# Reshaping a minibinder's interface with a DUF4136 domain-containing protein

The target, from a DUF4136 domain-containing protein: MKRALVRVVILAIVYAETHLAFAADKLDLSTIITKSDAEAILGERVNDPKVSNKRDADGYDSSFQYYTEKMDKSLLFDVSHFAPEKMTAKQRFSVLGSAENKLEPIQGIGEKAAFIERGSGSDITHTTILYVLKGNAIVTVGMAGITDPNAALEQEKTIASKILARL

The starting minibinder, 79 residues long: MDEEIREEAKEQFLRRLEFFERNEDYFEDDDEELFGFFSYDFLEDAFDFIDFARSNGIVDEEEHRKFLRIIFRFLFFFR

In silico complex, binder last:
Amino acid sequence: MKRALVRVVILAIVYAETHLAFAADKLDLSTIITKSDAEAILGERVNDPKVSNKRDADGYDSSFQYYTEKMDKSLLFDVSHFAPEKMTAKQRFSVLGSAENKLEPIQGIGEKAAFIERGSGSDITHTTILYVLKGNAIVTVGMAGITDPNAALEQEKTIASKILARL
Amino acid sequence: MDEEIREEAKEQFLRRLEFFERNEDYFEDDDEELFGFFSYDFLEDAFDFIDFARSNGIVDEEEHRKFLRIIFRFLFFFR
């Protein structure tokens, strides 16, 4: 583990002690997109979601990922809350578009939004990701195994809007 | 397929699977060092390799599905 990460962990421990109670029960993503909803969105039966809720030096992250029983499609939705002393969500959002990644600005959702399409064709590696900034949070919605990136973006915007309404 | 080539392909599959399994927690923590290993091209190469391994009977269905479940976590690479 890098020395910078160790220093961040020490600072976050102190910070997390003061904010632990505020992060505990704010958002249950399972009520936003159910297993049945994911099946309708992906057009196939899905497995139970992989759920991750993590608190660390950089903030709090809540993530749900559905994948199809055929293992050819996936839906991810995630909310990241940032520790203000380290990096704000606005600062994190501003570095998403590195020189090597082409981010398309998306209007009309959140404070700022950006979209990436990766790969091509119809296999699992053809992915789209929508990032949405609101307050000190970034909402991420991704789809894999897509065939129509424009349709995927519209579904991602719908899911993101539901999550944003709960923030 | 030559038996030696098949054995080498199985070893490469197992090393890649072990690498992803061992480093799974780092991906959930958005570790900057691991992002240096995982460009999108690296994930495409991994997918192509496990598809090759399955198609040639180098791995069984359960091994193939296990690797795919792991790859799903890296498709979105910080989430």

The site combined a surface of strands with neighbouring loops. Binder helix 3 lay against target Y67, L76 and I129 on the strands and M71 and I124 in the loops, while helix 2 met the loop around target T125. All structures, and all verdicts on whether binding rose, fell or held, were computed rather than measured. Each variant was made from, and compared with, the best design so far, called the parent sequence.

## Helix 3 across the loops and strands

The predicted effect of L68->K on affinity was detrimental. Binder L68 had rested against target M71, and with lysine there the binder could not be placed reliably. A charged side chain was probably a poor partner for nonpolar methionine. The parent sequence was kept.

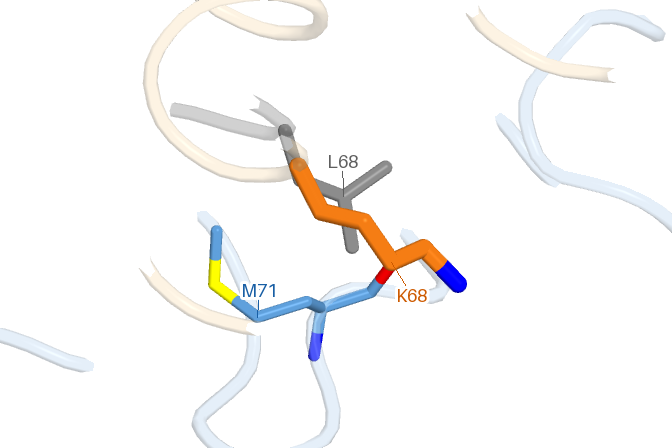
L68->K overlaid on the parent's pose near target M71, with the old side chain gray, the new one orange and target residues blue. Throughout, dashed lines are the polar contacts of just the one model drawn; the text goes by what most predictions agree on, which may be fewer bonds.

Given F76->L, the binder was expected to bind the target worse. Binder F76 had spread over target L76, I129, G142, M143 and A144, a largely nonpolar patch on the strands. The variant had no dependable pose and was dropped. Leucine is hydrophobic but smaller, so it may have covered too little of the patch to anchor this particular sequence.

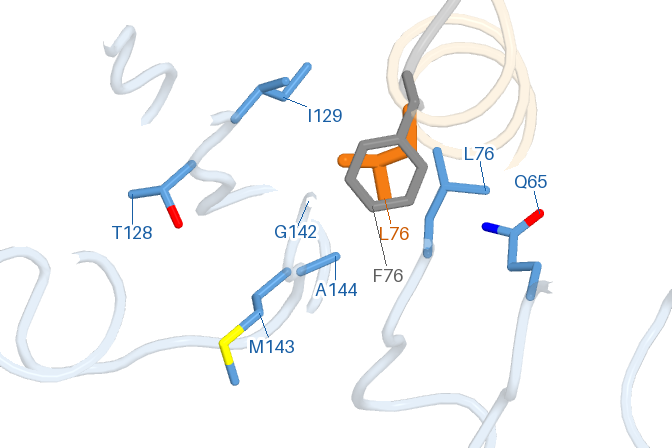
F76->L among target residues including L76, I129, M143 and A144.

The model suggested that R65->F + L68->E lowered affinity. Binder R65 had hydrogen-bonded to the backbone of target E69, and both original residues had touched target M71. Phenylalanine cannot make that side-chain hydrogen bond, and glutamate would bring charge to a nonpolar contact. Either could have hurt, but the variant's placement was uncertain, and neither mutation was retained.

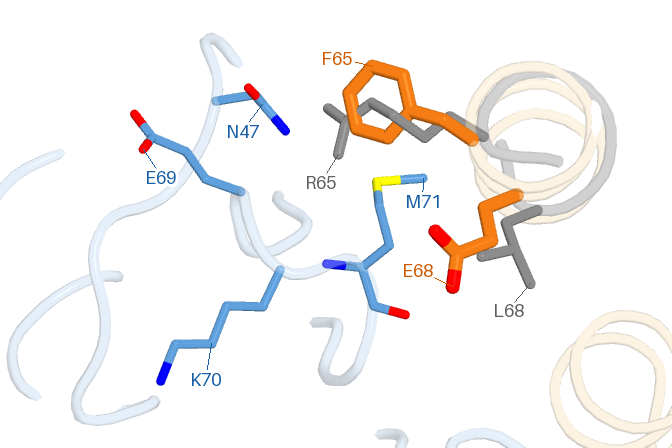
R65->F + L68->E overlaid on the parent's pose near target E69, K70 and M71.

Judged against the parent sequence, E44->D + F72->R + L75->M had a looser predicted hold. Binder E44 had touched target T125, and binder L75 had touched target I124. Binder F72 had nestled among target Y67, M71 and I124, with a backbone hydrogen bond to Q65. No trustworthy pose emerged for the variant. Burying arginine among those hydrophobic neighbours was a plausible cost, though it could not be separated from the other mutations. All three were discarded.

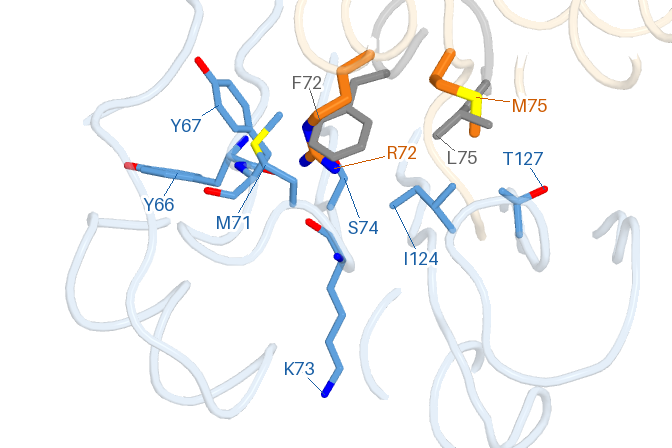
F72->R + L75->M overlaid on the parent's pose near target Y67, M71, I124 and T127.

## The helix 2 flank and the middle of helix 3

For D30->N + Y40->V, the computed effect on affinity was harmful. Binder D30 had no lasting target contact, whereas Y40, on helix 2, had lain against target R118, G119 and T125 and hydrogen-bonded to the T125 backbone. Valine lacks tyrosine's reach and hydroxyl, making it the likelier, though unproven, cause. The variant could not be positioned with confidence and was set aside.

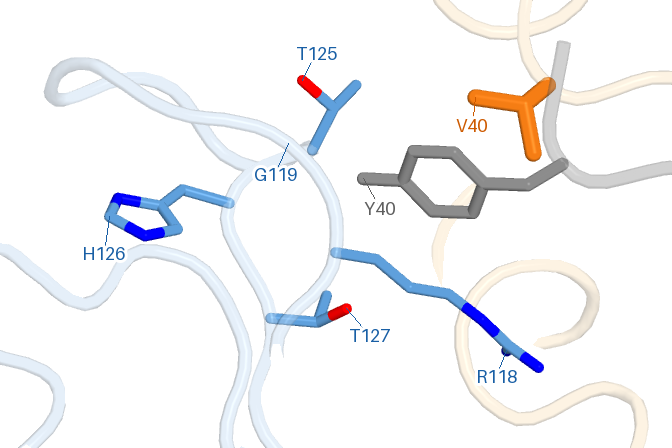
Y40->V beside target R118, G119, T125, H126 and T127.

With L68->P, the binder was predicted to bind less well. The leucine that met target M71 was again removed, and again no reliable pose resulted. Proline lacks the backbone NH needed for helical hydrogen bonding, so it may also have distorted helix 3. The starting design remained the parent sequence.

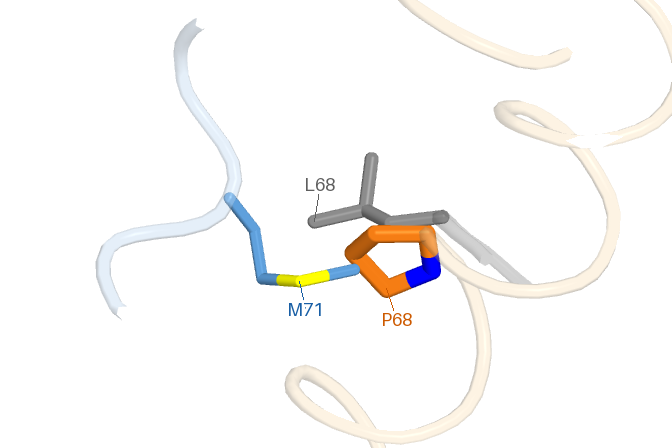
L68->P overlaid on the parent's pose beside target M71.

The model suggested that F72->M left affinity higher than before. Binder M72 kept the backbone hydrogen bond to target Q65 and the packing against Y67, M71 and I124, while binder R73 gained contact with target Y67. Since position 72 kept its partners, the benefit may have come from fit: methionine is nonpolar but more flexible than an aromatic ring. This variant became the parent sequence.

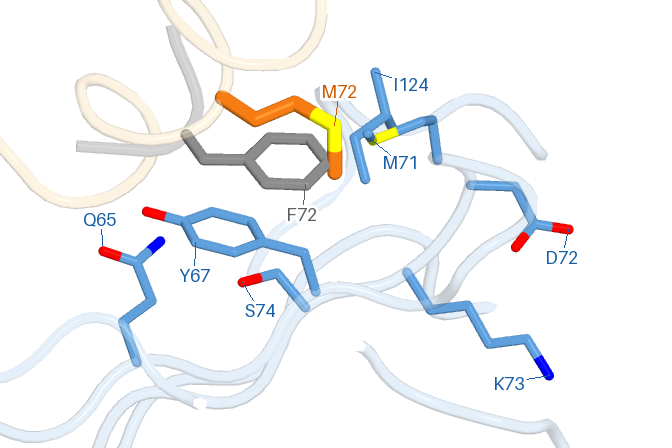
F72->M among target residues including Q65, Y67, M71 and I124.

Compared with that parent sequence, the F47->K variant's modelled hold was neither clearly firmer nor looser. On helix 2, lysine preserved phenylalanine's contacts with target I124 and T125 and added a salt bridge to D123. Elsewhere, binder Y40 gained a hydrogen bond to the target G119 backbone, and binder L68 took over from L75 against target I124. However, binder R73 left target Y67, and binder E28 lost a salt bridge to target K50 and approached the like-charged D56. Gains and losses perhaps cancelled, and F47 stayed.

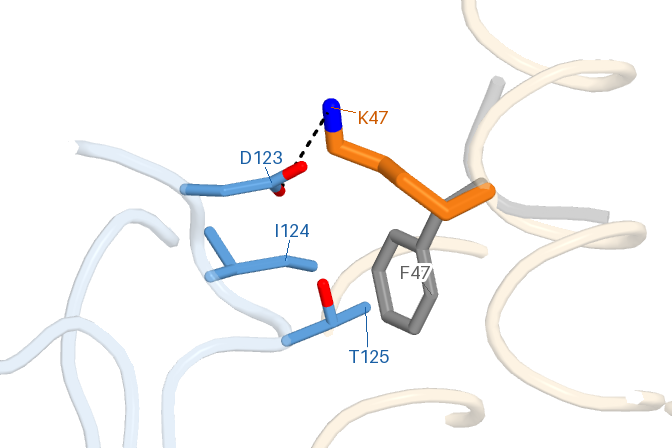
F47->K beside target D123, I124 and T125.

The expected effect of D30->I + M72->L + R73->K on affinity was unfavourable. Binder D30 had no regular partner, but M72 had sat among target Y67, M71 and I124, and binder R73 had leaned on target K50 and Y67. Branched leucine may have fitted less easily than methionine, and lysine retained a positive charge near target K50. With three mutations and no reliable pose, the cause stayed open, and the parent sequence stood.

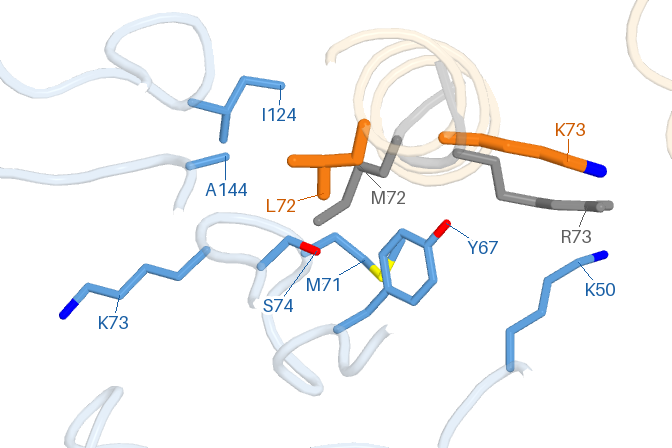
M72->L + R73->K near target K50, Y67, M71 and I124.

## The binder's C-terminal end

Given R79->Q, the binder was predicted to attach more weakly. Its terminal arginine had formed a salt bridge with target D78 and rested on Y131, whereas glutamine only grazed target N101 and R118. Losing the charge pair and the longer side chain probably outweighed new packing between binder Y40 and target G119. R79 was kept.

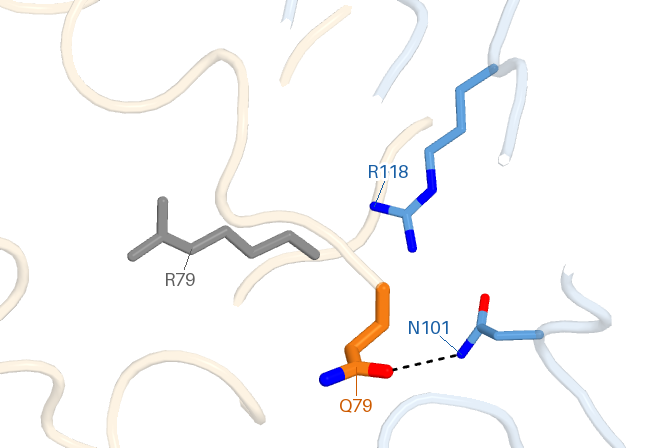
R79->Q near target N101 and R118, with the parent binder overlaid on the variant's pose.

According to the model, R73->W left affinity far lower than before. Binder R73 had touched target Y67 and K50, despite sharing the lysine's charge. Tryptophan removed that charge, yet no credible pose was found. Its rigid bulk may have been hard to accommodate in this parent sequence, which went forward unchanged.

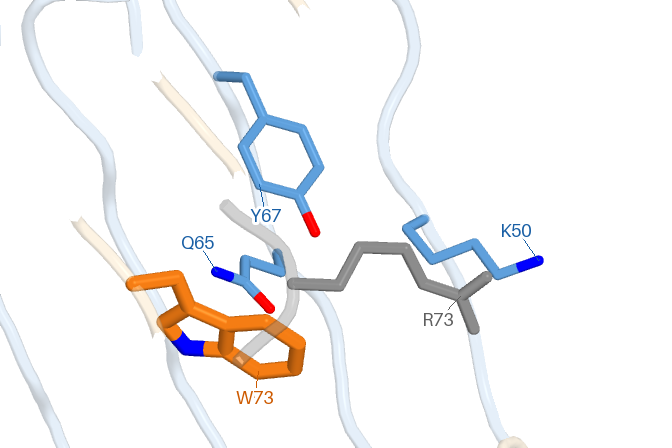
R73->W overlaid on the parent's pose near target K50, Q65 and Y67.

Against the parent sequence, S39->G + F76->M had a much looser computed hold. Binder S39 had only brushed target E100, while binder F76 had covered the nonpolar strand patch along with target Q65 and T127. Methionine may have filled that space poorly, or glycine may have loosened the approach to helix 2. The variant's placement was too uncertain to tell, and it was dropped.

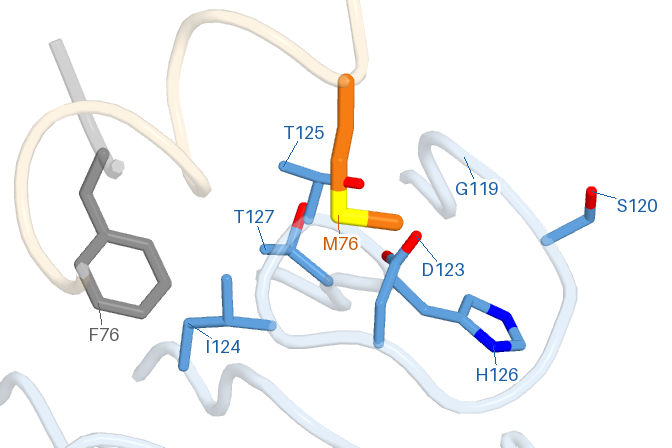
F76->M overlaid on the parent's pose, with target G119, S120 and D123 through T127.

The predicted effect of E4->K + F76->L + F78->V on affinity was beneficial. Binder position 4 had no persistent contact before or after, and position 78 kept its backbone hydrogen bond to target R118. Binder L76 held the strand patch but no longer reached target Q65. On helix 1, E24 and D25 replaced E28 in forming salt bridges to target K50, while binder E44 and R73 lost contact with target T125 and Y67, respectively.

F76->L alone had fared worse in the starting design, so its effect apparently depended on, or was offset by, the surrounding mutations, including F72->M. No single mutation could be credited, and all three entered the parent sequence.

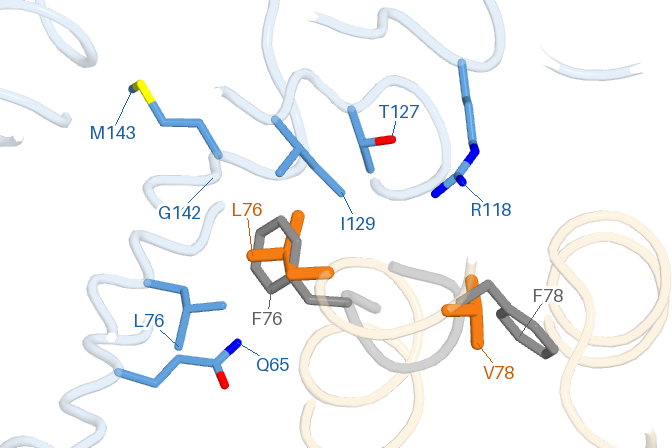
F76->L + F78->V among target residues including L76, R118, I129 and M143.

With R73->W + F77->R, the binder was expected to bind better. Binder W73 still lay against target K50, now without like-charge repulsion, but gave up arginine's hydrogen bond to target Q65. Binder R77 kept phenylalanine's contact with target L76 and added hydrogen bonds to S63 and Q65. Meanwhile, binder D25 lost its links to target K50 and K54, and binder E28 its hydrogen bond to target S52.

R73->W alone had fared far worse. Arginine at 77 may have made it acceptable by supplying polar contacts nearby, although the parent sequence had also changed in between. Both mutations were carried forward.

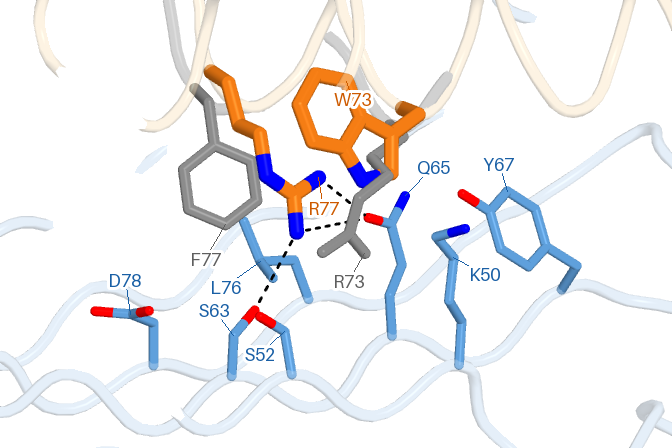
R73->W + F77->R near target K50, S63, Q65 and L76.

## Helix 1 at the rim

The model suggested that F27->M raised affinity. Binder F27 had no consistent target contact, and methionine only skimmed target K54, too little to explain the result. Elsewhere, binder E28 regained its salt bridge to target K50 and binder R79 met target L96, so a shift in how the binder sat may have been responsible. The mutation was kept.

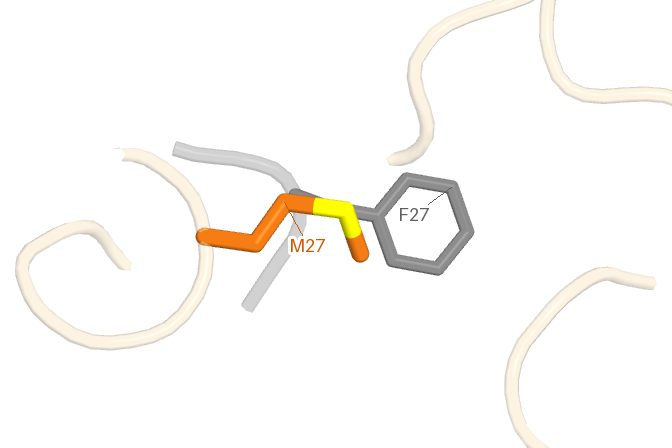
F27->M, with no target residue near enough to be drawn.

## The interface as a whole

The best design carried E4->K + F27->M + F72->M + R73->W + F76->L + F77->R + F78->V. It was predicted to bind far better than the start, with a confidently modelled interface.

Its sequence: MDEKIREEAKEQFLRRLEFFERNEDYMEDDDEELFGFFSYDFLEDAFDFIDFARSNGIVDEEEHRKFLRIIMWFLLRVR

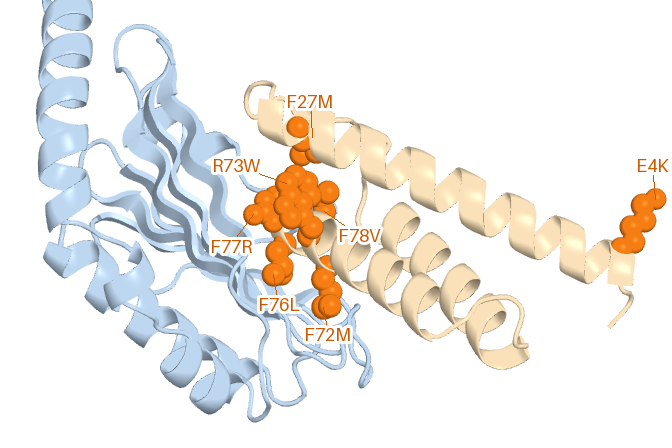
The final complex, with the target pale blue, the binder pale orange and side chains that differ from the start as orange spheres.

The predictions favoured a hydrophobic face on helix 3: leucine at 68 against target M71 and I124, flexible methionine at 72 among target Y67, M71 and I124, and leucine at 75 against target I124 and T127. Binder position 76 covered the nonpolar patch around target I129 and M143, with leucine succeeding only alongside other mutations.

Around that core, the favoured design set binder Y40 and F47 against the target T125 loop, though lysine served about equally at 47. Binder R77 hydrogen-bonded to target S63 and Q65, while binder W73, E24 and E28 met target K50. Methionine was preferred to phenylalanine at 27, and arginine to glutamine at 79, although the latter position's salt bridge was absent from the final complex.

The predictions argued against charge or proline at binder position 68 and, less certainly, against arginine at 72 or a small side chain at 40. They also cautioned against judging a mutation in only one background: W73 was favoured only in a later parent sequence and together with R77.